Reshaping an antibody interface with survivin

This site on archosaur survivin (baculoviral IAP repeat containing 5) posed a problem of mixed chemistry. Its helices and loops set aromatic and aliphatic side chains beside charges, amides and exposed backbone, so an antibody had to cover greasy surface without leaving buried polar groups unpaired. All structures here were computed, and every effect on binding was judged from a modelled interface rather than measured.

Target sequence: MLLKELGSASKLLSDFKDMYEYENRLKTFTNWPFRENCKCTPENMAKAGFVHCPDENEPDVVKCFFCLIELEGWEPNDDPWNEHIKRYNCGFLALTKPFDDLTMEEYYMLEMTRLRTFLVSVNQIILI

Starting antibody Fv: VH: QITLKESGPTLVKPTQTLTLTCTFSGFSLSTGGARVSWIRQPPGKALEWLASIFYKDRKLYNPSLKSRLTVTKDTSKNQVVLTMTNMDPVDTATYYCARAEWLNLGYWGQGTLVTVSS VL: DIQMTQSPSSLSTSVGDRVTITCRASQDIKFQLAWYQQKPGKAPKLLIYDAIILQSGVASRFSGSGSGTDFTFTISSLQPEDVATYFCQQNYIIEATFGQGTKLEIK

This is the structural model for those sequences.
């Protein structure tokens, strides 16, 4: 049980590392159902840290690459940023400059935050 | 060194609008940005979050007070401004502005006591 | 909203004693909990964040533990300058909520 959860969590952490890049998140929304006359456009979803994670029965499932929050049930007037931040105090949304402009120290702080969030999401690992 | 200072009236009459200003030193809102929160503390009671303003001018408000609150920033003056309408004696509190250091409120102003009475 | 219940509401003890204060969240907040010290007439001072991590410049006699819903703050050996009110805060969501505080006094 624990070893499988650690393996799955490690794979997710690794797979999402490339998702710091906006264009990589945006590319995941190719089949996103909301494109026009809405706030929840692919561009706004990607700006809010989301990647598209559809399955056969749920075409609008998204997950934040950084904090792993999963959301679905989107409506055209939903603002992705507001829906994200009101539900979780996400460290990626706490950035005050573009990711490419971070110093090394700022980048390490960001990655330490992502790692800690990731580890507590497994529910079986206590960092202590 | 980052510091914050609250300024505004210390006495307000019921029904009046309170305007408080948080002035920053040690960083610039025009180039760096910050997440800034307003928090109040009634005498002898728990702290209460009022509002936050984010780097890109996004705003969140305490749902129970949302109709009475407005937060804005003035980057030219390096200030964040809180407006609270229809003041009542129960709103008597010390009002703080605080800046997040990533996810936590690491920088606090000294606070300003606002008394609401006739 | 997320309610924070803190205990005890007040505590009187001797210099050198171990002090323990608890905080309970109304829902799972993971490690998203901070502890503050507030002296009379002063702004809160952040002591501990992420439940266990000591803020820079804070004395090592302060510590935190717990996760999920139950959290503990400890002063290993009480000093005279530690007279203050202590409270927890969840920062799991932006709508921060605070414990009612524990007033710590010396006998």
């Amino acid at each position: 049980m624990l070893l499988k959860e650690l393996g799955s969590a490690s794979k997710l952490l690794s797979d999402f590392k490339d998702m710091y890049e906006y264009e990589n998140r945006l590319k995941t929304f190719t089949n996103w159902p909301f494109r026009e006359n809405c706030k929840c456009t692919p561009e706004n979803m990607a700006k809010a840290g989301f990647v598209h994670c559809p399955d056969e029965n749920e075409p609008d499932v998204v997950k934040c690459f950084f904090c792993l929050i999963e959301l679905e049930g989107w409506e055209p007037n939903d603002d992705p940023w507001n829906e994200h931040i009101k539900r979780y105090n996400c460290g990626f949304l706490a950035l005050t400059k573009p990711f490419d402009d971070l110093t090394m120290e700022e980048y390490y702080m960001l990655e330490m935050t992502r790692l800690r969030t990731f580890l507590v999401s497994v529910n079986q690992i206590i960092l202590i | 060194q980052i510091t914050l200072k609250e300024s505004g009236p210390t006495l307000v009459k019921p029904t009046q609008t309170l305007t408080l200003t948080c002035t920053f030193s040690g960083f610039s809102l025009s180039t760096g940005g910050a997440r800034v929160s307003w928090i109040r503390q009634p005498p002898g009671k728990a702290l209460e979050w009022l509002a936050s303003i984010f780097y890109k001018d996004r705003k969140l408000y305490n749902p129970s007070l949302k109709s009475r609150l407005t937060v804005t920033k003035d980057t030219s003056k390096n200030q964040v401004v809180l407006t609270m309408t229809n003041m009542d004696p129960v709103d008597t509190a010390t009002y703080y502005c605080a800046r997040a250091e990533w996810l936590n409120l690491g920088y606090w102003g000294q606070g300003t006591l606002v008394t609401v009475s006739s | 909203d997320i309610q924070m219940t803190q205990s005890p509401s007040s505590l009187s003890t001797s210099v050198g004693d171990r002090v323990t204060i608890t905080c309970r969240a109304s829902q799972d907040i993971k490690f998203q909990l901070a502890w503050y010290q507030q002296k009379p007439g002063k702004a809160p001072k952040l002591l501990i964040y992420d439940a266990i991590i000591l803020q820079s410049g804070v004395a090592s006699r302060f510590s935190g533990s717990g996760s999920g819903t139950d959290f503990t703050f400890t002063i290993s050996s009480l000093q005279p300058e530690d007279v203050a009110t202590y409270f927890c805060q969840q920062n799991y969501i932006i709508e921060a909520t605070f414990g009612q505080g524990t007033k710590l006094e010396i006998k």

Antibody residues are marked HC for the heavy chain or LC for the light chain, and unmarked residues belong to the target. Numbering is sequential along each chain and follows no antibody scheme.

In the starting model, target N89 formed hydrogen bonds with HC R35 and the backbones of LC N91 and LC Y92. CDR-H2 reached W81 and I85, CDR-H3 lay against G91, L95, M109 and L110, and the light chain extended to R116 and V120. This design was the first lead, and each trial built on the current lead.

Trial 1. For the swap of W to R at position 102 of HC, the predicted binding verdict was strongly unfavorable. The CDR-H3 tryptophan had rested against L95, M109 and L110, whereas arginine only grazed A94 and M109. HC F54 gained contact with W81, but LC D50 lost its backbone hydrogen bond to R116. A flexible, charged side chain was probably a poor substitute for a broad ring on this hydrophobic patch.

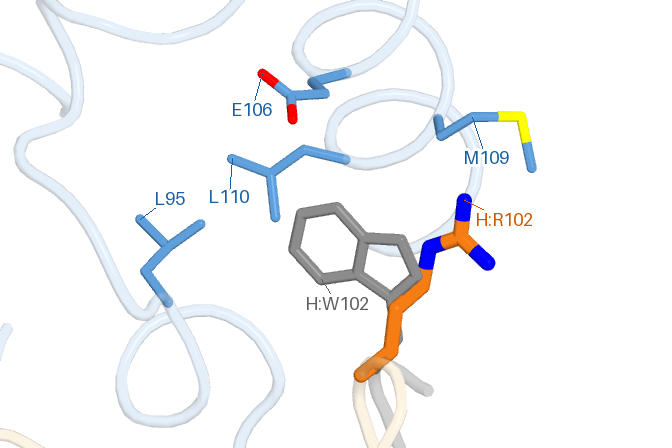
W to R at HC position 102 near target L95, E106, M109 and L110, with the old side chain gray, the new one orange and target residues blue. Each close-up shows one of several predicted models, with close polar atoms joined by dashes; the description keeps to bonds found in a majority of the models.

Trial 2. With W to R at position 102 and L to Y at position 103, both in HC, the antibody was predicted to bind far worse. In the current lead, these residues covered the hydrophobic patch and G91. The variant could not be placed reliably on the target, so its contacts were unknown. Arginine alone had already been very costly, leaving the tyrosine's effect unresolved.

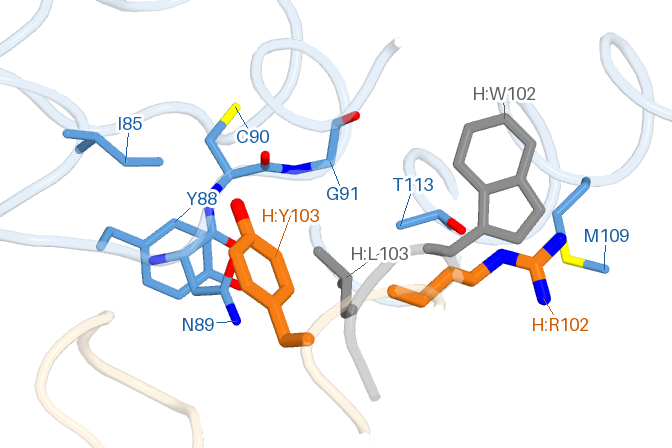
W to R at HC position 102 and L to Y at HC position 103, overlaid on the earlier pose beside target Y88, N89, G91 and M109.

Trial 3. Computed binding strength for R to S at position 35 of HC seemed lower than for the current lead. This CDR-H1 arginine had hydrogen-bonded to N89, while the much shorter serine made no lasting contact. HC F54 also left I85, and LC I94 left N89, suggesting that the swap loosened the surrounding interface.

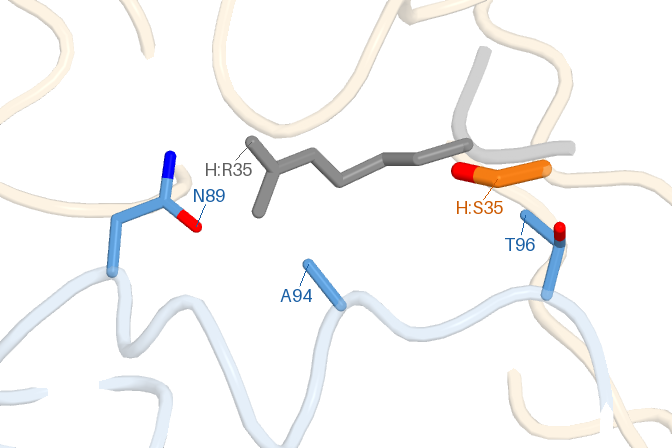
R to S at HC position 35, with target N89, A94 and T96.

Trial 4. For K to N at position 56 of HC, the predicted verdict was favorable. The CDR-H2 lysine had no stable partner, while asparagine brushed W81. A compact, neutral amide may have sat more easily beside that ring, although so light a contact explained little. The gain came despite the loss of the bond between HC R35 and N89, and this variant became the current lead.

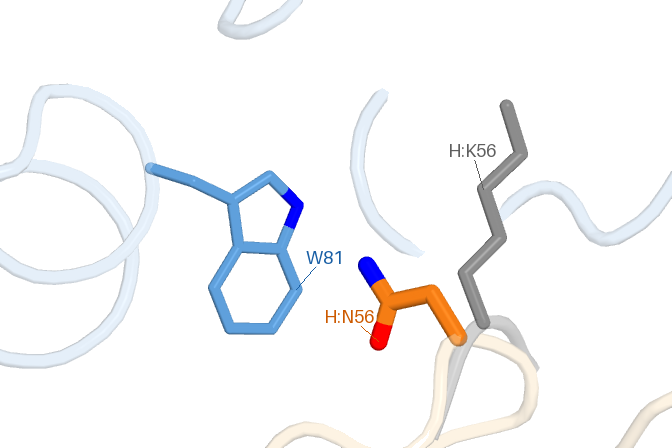
K to N at HC position 56, with target W81.

Trial 5. Once A to T at position 100 of HC was made, the antibody was expected to bind worse. Neither residue steadily touched the target. However, HC W102 lost contacts it had acquired in the current lead: a hydrogen bond to the G91 backbone and packing against G91 and A94. The branched threonine may have shifted CDR-H3 from within, and the return of the HC R35 bond to N89 did not compensate.

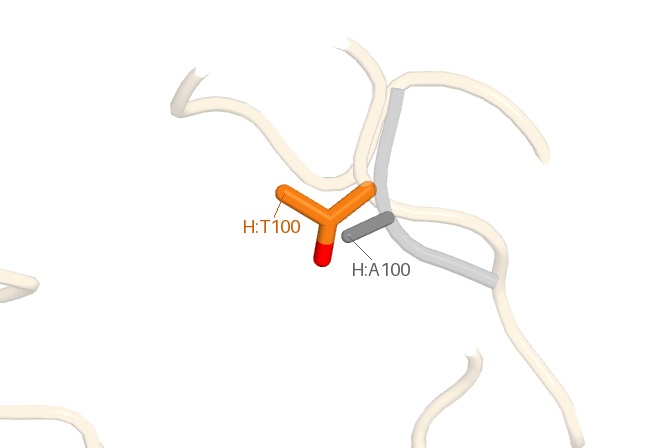
A to T at HC position 100, with no target residue close enough to show.

Trial 6. Modelled binding for R to V at position 58 of HC, together with Q to R at position 32 of LC, seemed stronger than for the current lead. HC R58 had formed a salt bridge with D79, a hydrogen bond with N82 and a contact with W81; valine simply nestled against W81 and N82. In CDR-L1, glutamine had leaned on Y88, whereas arginine hydrogen-bonded to Y88 and the N89 backbone. HC T31 replaced HC Y55 against T96, and HC R35 regained N89. Better pairing of the target loop plausibly outweighed the lost salt bridge, but neither swap was tested alone. Both were carried forward.

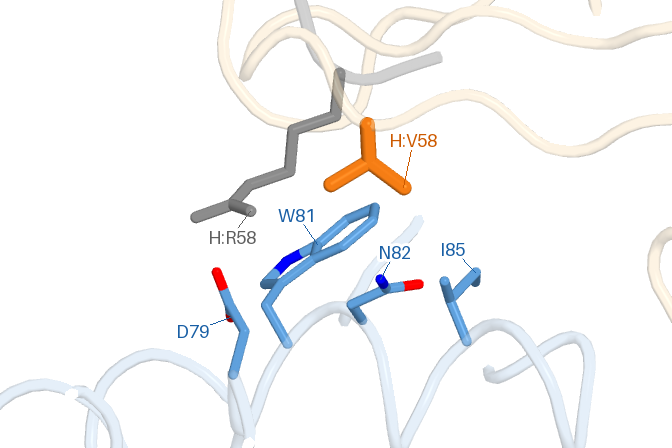
R to V at HC position 58, with target D79, W81, N82 and I85.

Trial 7. For A to N at position 34 and W to Y at position 102, both in HC, the computed verdict was neutral. HC position 34 skimmed T96 either way. Tyrosine kept the packing against G91, A94 and L110 but lost T113 and the hydrogen bond to G91. Links from HC T31 to T96, HC R35 to N89 and LC D28 to Q124 also disappeared. Another aromatic ring apparently did much of the tryptophan's work, though neither swap was kept.

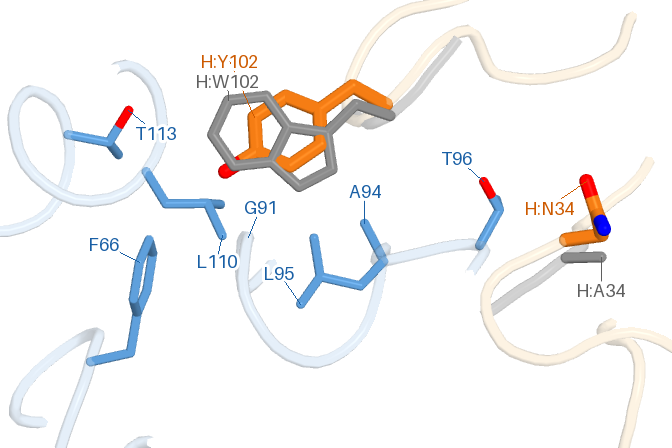
W to Y at HC position 102 and A to N at HC position 34, with target G91, A94, T96, L110 and T113.

Trial 8. With N to L at position 56 of HC, the antibody was predicted to bind worse. Both side chains lay against W81 and no other contact changed, so the contacts offered no explanation. Leucine is close to asparagine in size, which hinted that polarity or shape mattered here.

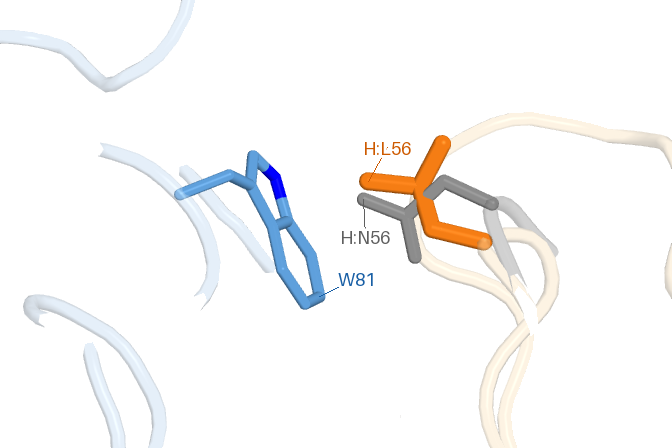
N to L at HC position 56, with target W81.

Trial 9. Predicted binding strength for N to L at position 56 plus W to Q at position 102, both in HC, fell far below that of the current lead. Leucine this time lost hold of W81. Glutamine merely brushed A94 and M109, giving up the tryptophan's bond to G91 and its packing across G91, A94, L110 and T113. HC T31 also left T96. Since leucine alone had cost less, removing the ring probably added the further damage.

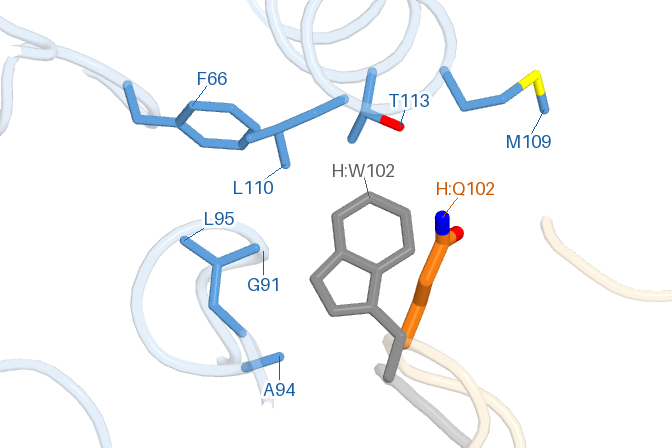
W to Q at HC position 102, with target G91, A94, M109, L110 and T113.

Trial 10. For R to H at position 32 of LC, the modelled verdict was neutral. Histidine kept a hydrogen bond to Y88 and settled against that residue, but gave up arginine's bond to the N89 backbone. HC R35 lost N89 too. Closer packing with Y88 may have balanced these losses, and the current lead retained arginine.

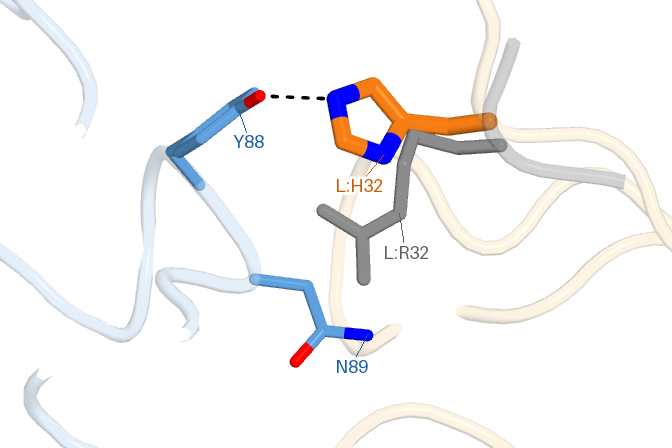
R to H at LC position 32, with target Y88 and N89.

Trial 11. With G to S at position 32 and N to K at position 56, both in HC, the antibody was expected to bind about equally well. Glycine had grazed L95 and T96, serine grazed only L95, and the restored lysine lost contact with W81. Asparagine's earlier advantage therefore may have depended on its surroundings, or serine may have offset its removal. Neither swap was kept.

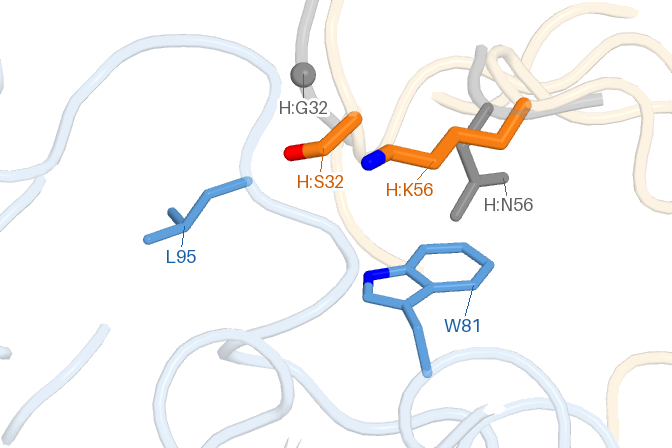
N to K at HC position 56 and G to S at HC position 32, with target W81 and L95.

Trial 12. Computed binding strength for V to L at position 58 of HC, with I to R at position 93 of LC, seemed higher than for the current lead. Leucine kept valine's contact with N82 but not W81, and HC N56 gained a hydrogen bond to N82. In CDR-L3, isoleucine had lightly touched R87, Y88 and N89, and arginine just brushed R87 and N89. HC R35 lost its bond to N89. CDR-H2 may have settled so that the two asparagines could pair, although the credit could not be assigned to either swap. Both entered the current lead.

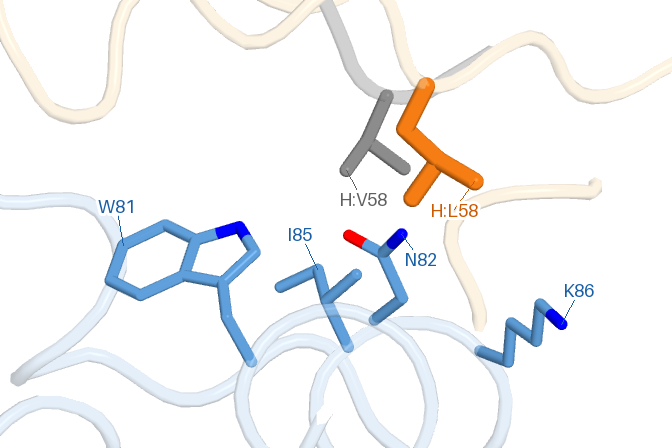
V to L at HC position 58, with target W81, N82, I85 and K86.

Trial 13. For G to T at position 32 and A to V at position 34, both in HC, the predicted verdict was neutral. Threonine, like glycine, only skimmed L95 and T96, while valine turned alanine's glancing contact with T96 into firmer packing. These CDR-H1 positions apparently had room for small branched side chains but gained little from them, so the current lead stood.

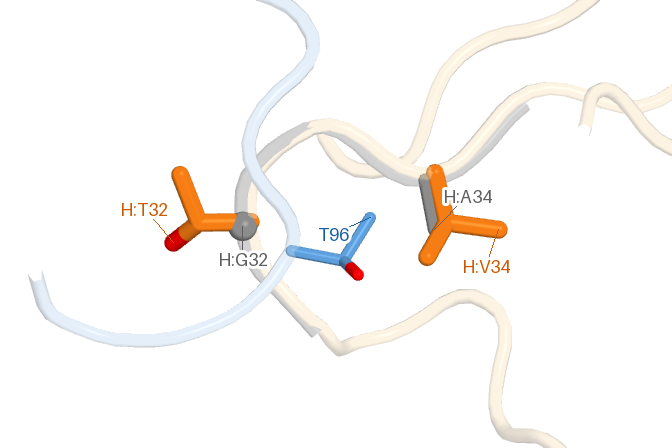
G to T at HC position 32 and A to V at HC position 34, with target T96.

Trial 14. Given I to E at position 53 of LC, the antibody was predicted to bind about as well as before. The CDR-L2 isoleucine had only just reached M109 and R116. Glutamate could in principle have paired with R116, but it made no persistent contact, perhaps remaining in solvent. The swap was not retained.

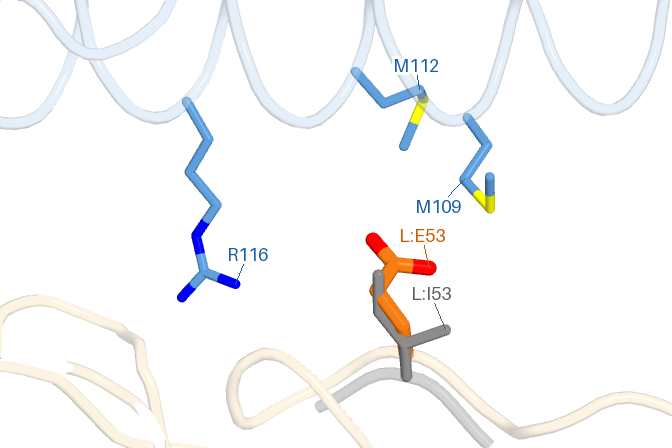
I to E at LC position 53, with target M109, M112 and R116.

Trial 15. Modelled binding for G to I at position 33 and L to V at position 103, both in HC, seemed weaker than for the current lead. Glycine had lightly touched W81 and the stretch from L93 to T96, whereas isoleucine pressed on W81 alone. Valine preserved leucine's backbone hydrogen bond and packing with N89 but no longer reached G91. HC T31 lost T96, although HC R35 regained N89 and LC R93 closed on R87. Added bulk in CDR-H1, shorter reach in CDR-H3, or both could have been responsible.

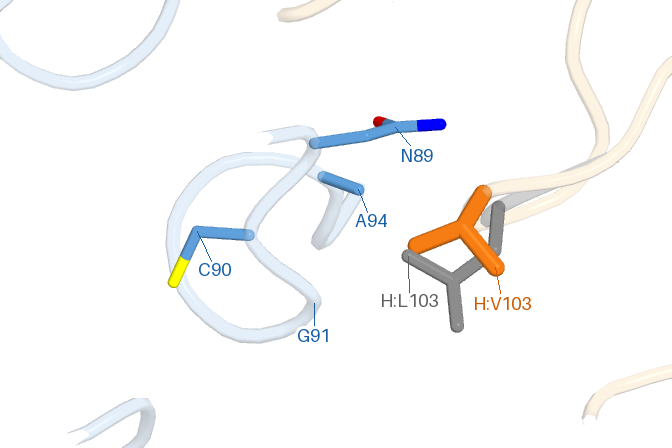
L to V at HC position 103, with target N89, C90, G91 and A94.

The best design overall came from trial 12. It carried K to N at position 56 and R to L at position 58 of HC, with Q to R at position 32 and I to R at position 93 of LC. Its interface was modelled with confidence, and it was predicted to bind far better than the start.

Final sequence: VH: QITLKESGPTLVKPTQTLTLTCTFSGFSLSTGGARVSWIRQPPGKALEWLASIFYNDLKLYNPSLKSRLTVTKDTSKNQVVLTMTNMDPVDTATYYCARAEWLNLGYWGQGTLVTVSS VL: DIQMTQSPSSLSTSVGDRVTITCRASQDIKFRLAWYQQKPGKAPKLLIYDAIILQSGVASRFSGSGSGTDFTFTISSLQPEDVATYFCQQNYRIEATFGQGTKLEIK

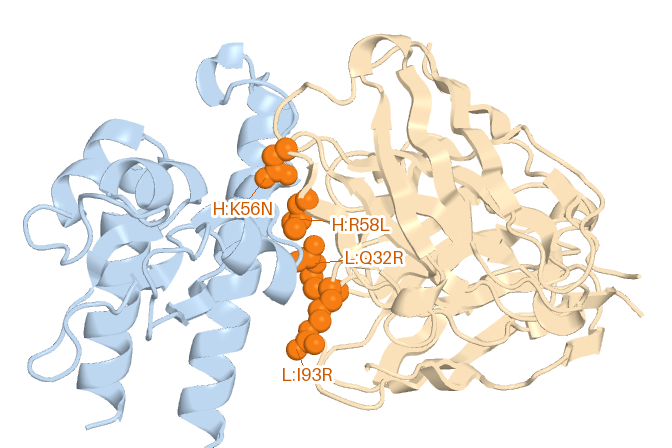
The whole final complex, with the target pale blue, the antibody pale orange and side chains that differ from the start as orange spheres.

The predictions favored an aromatic residue at HC position 102, over G91, A94, M109 and L110. Tryptophan served, and tyrosine was tolerated in a paired swap. Beside it, they favored keeping HC L103 against N89 and G91. The Y88 and N89 loop suited hydrogen-bonding partners: the backbones of HC L103, LC N91 and LC Y92, plus arginine or histidine at LC position 32. Along the helix bearing W81, N82 and I85, the preferred combination was an amide at HC position 56 and an aliphatic residue at HC position 58, next to the rings of HC F54 and HC Y55. LC F31 covered R116, T117 and V120, though it was never varied.

The predictions argued most strongly against arginine or glutamine at HC position 102. They also disfavored HC S35, HC L56, HC T100 and the pairing of HC I33 with HC V103. Overall, they favored a binder that kept a ring on the hydrophobic patch and offered polar partners to the neighboring loop.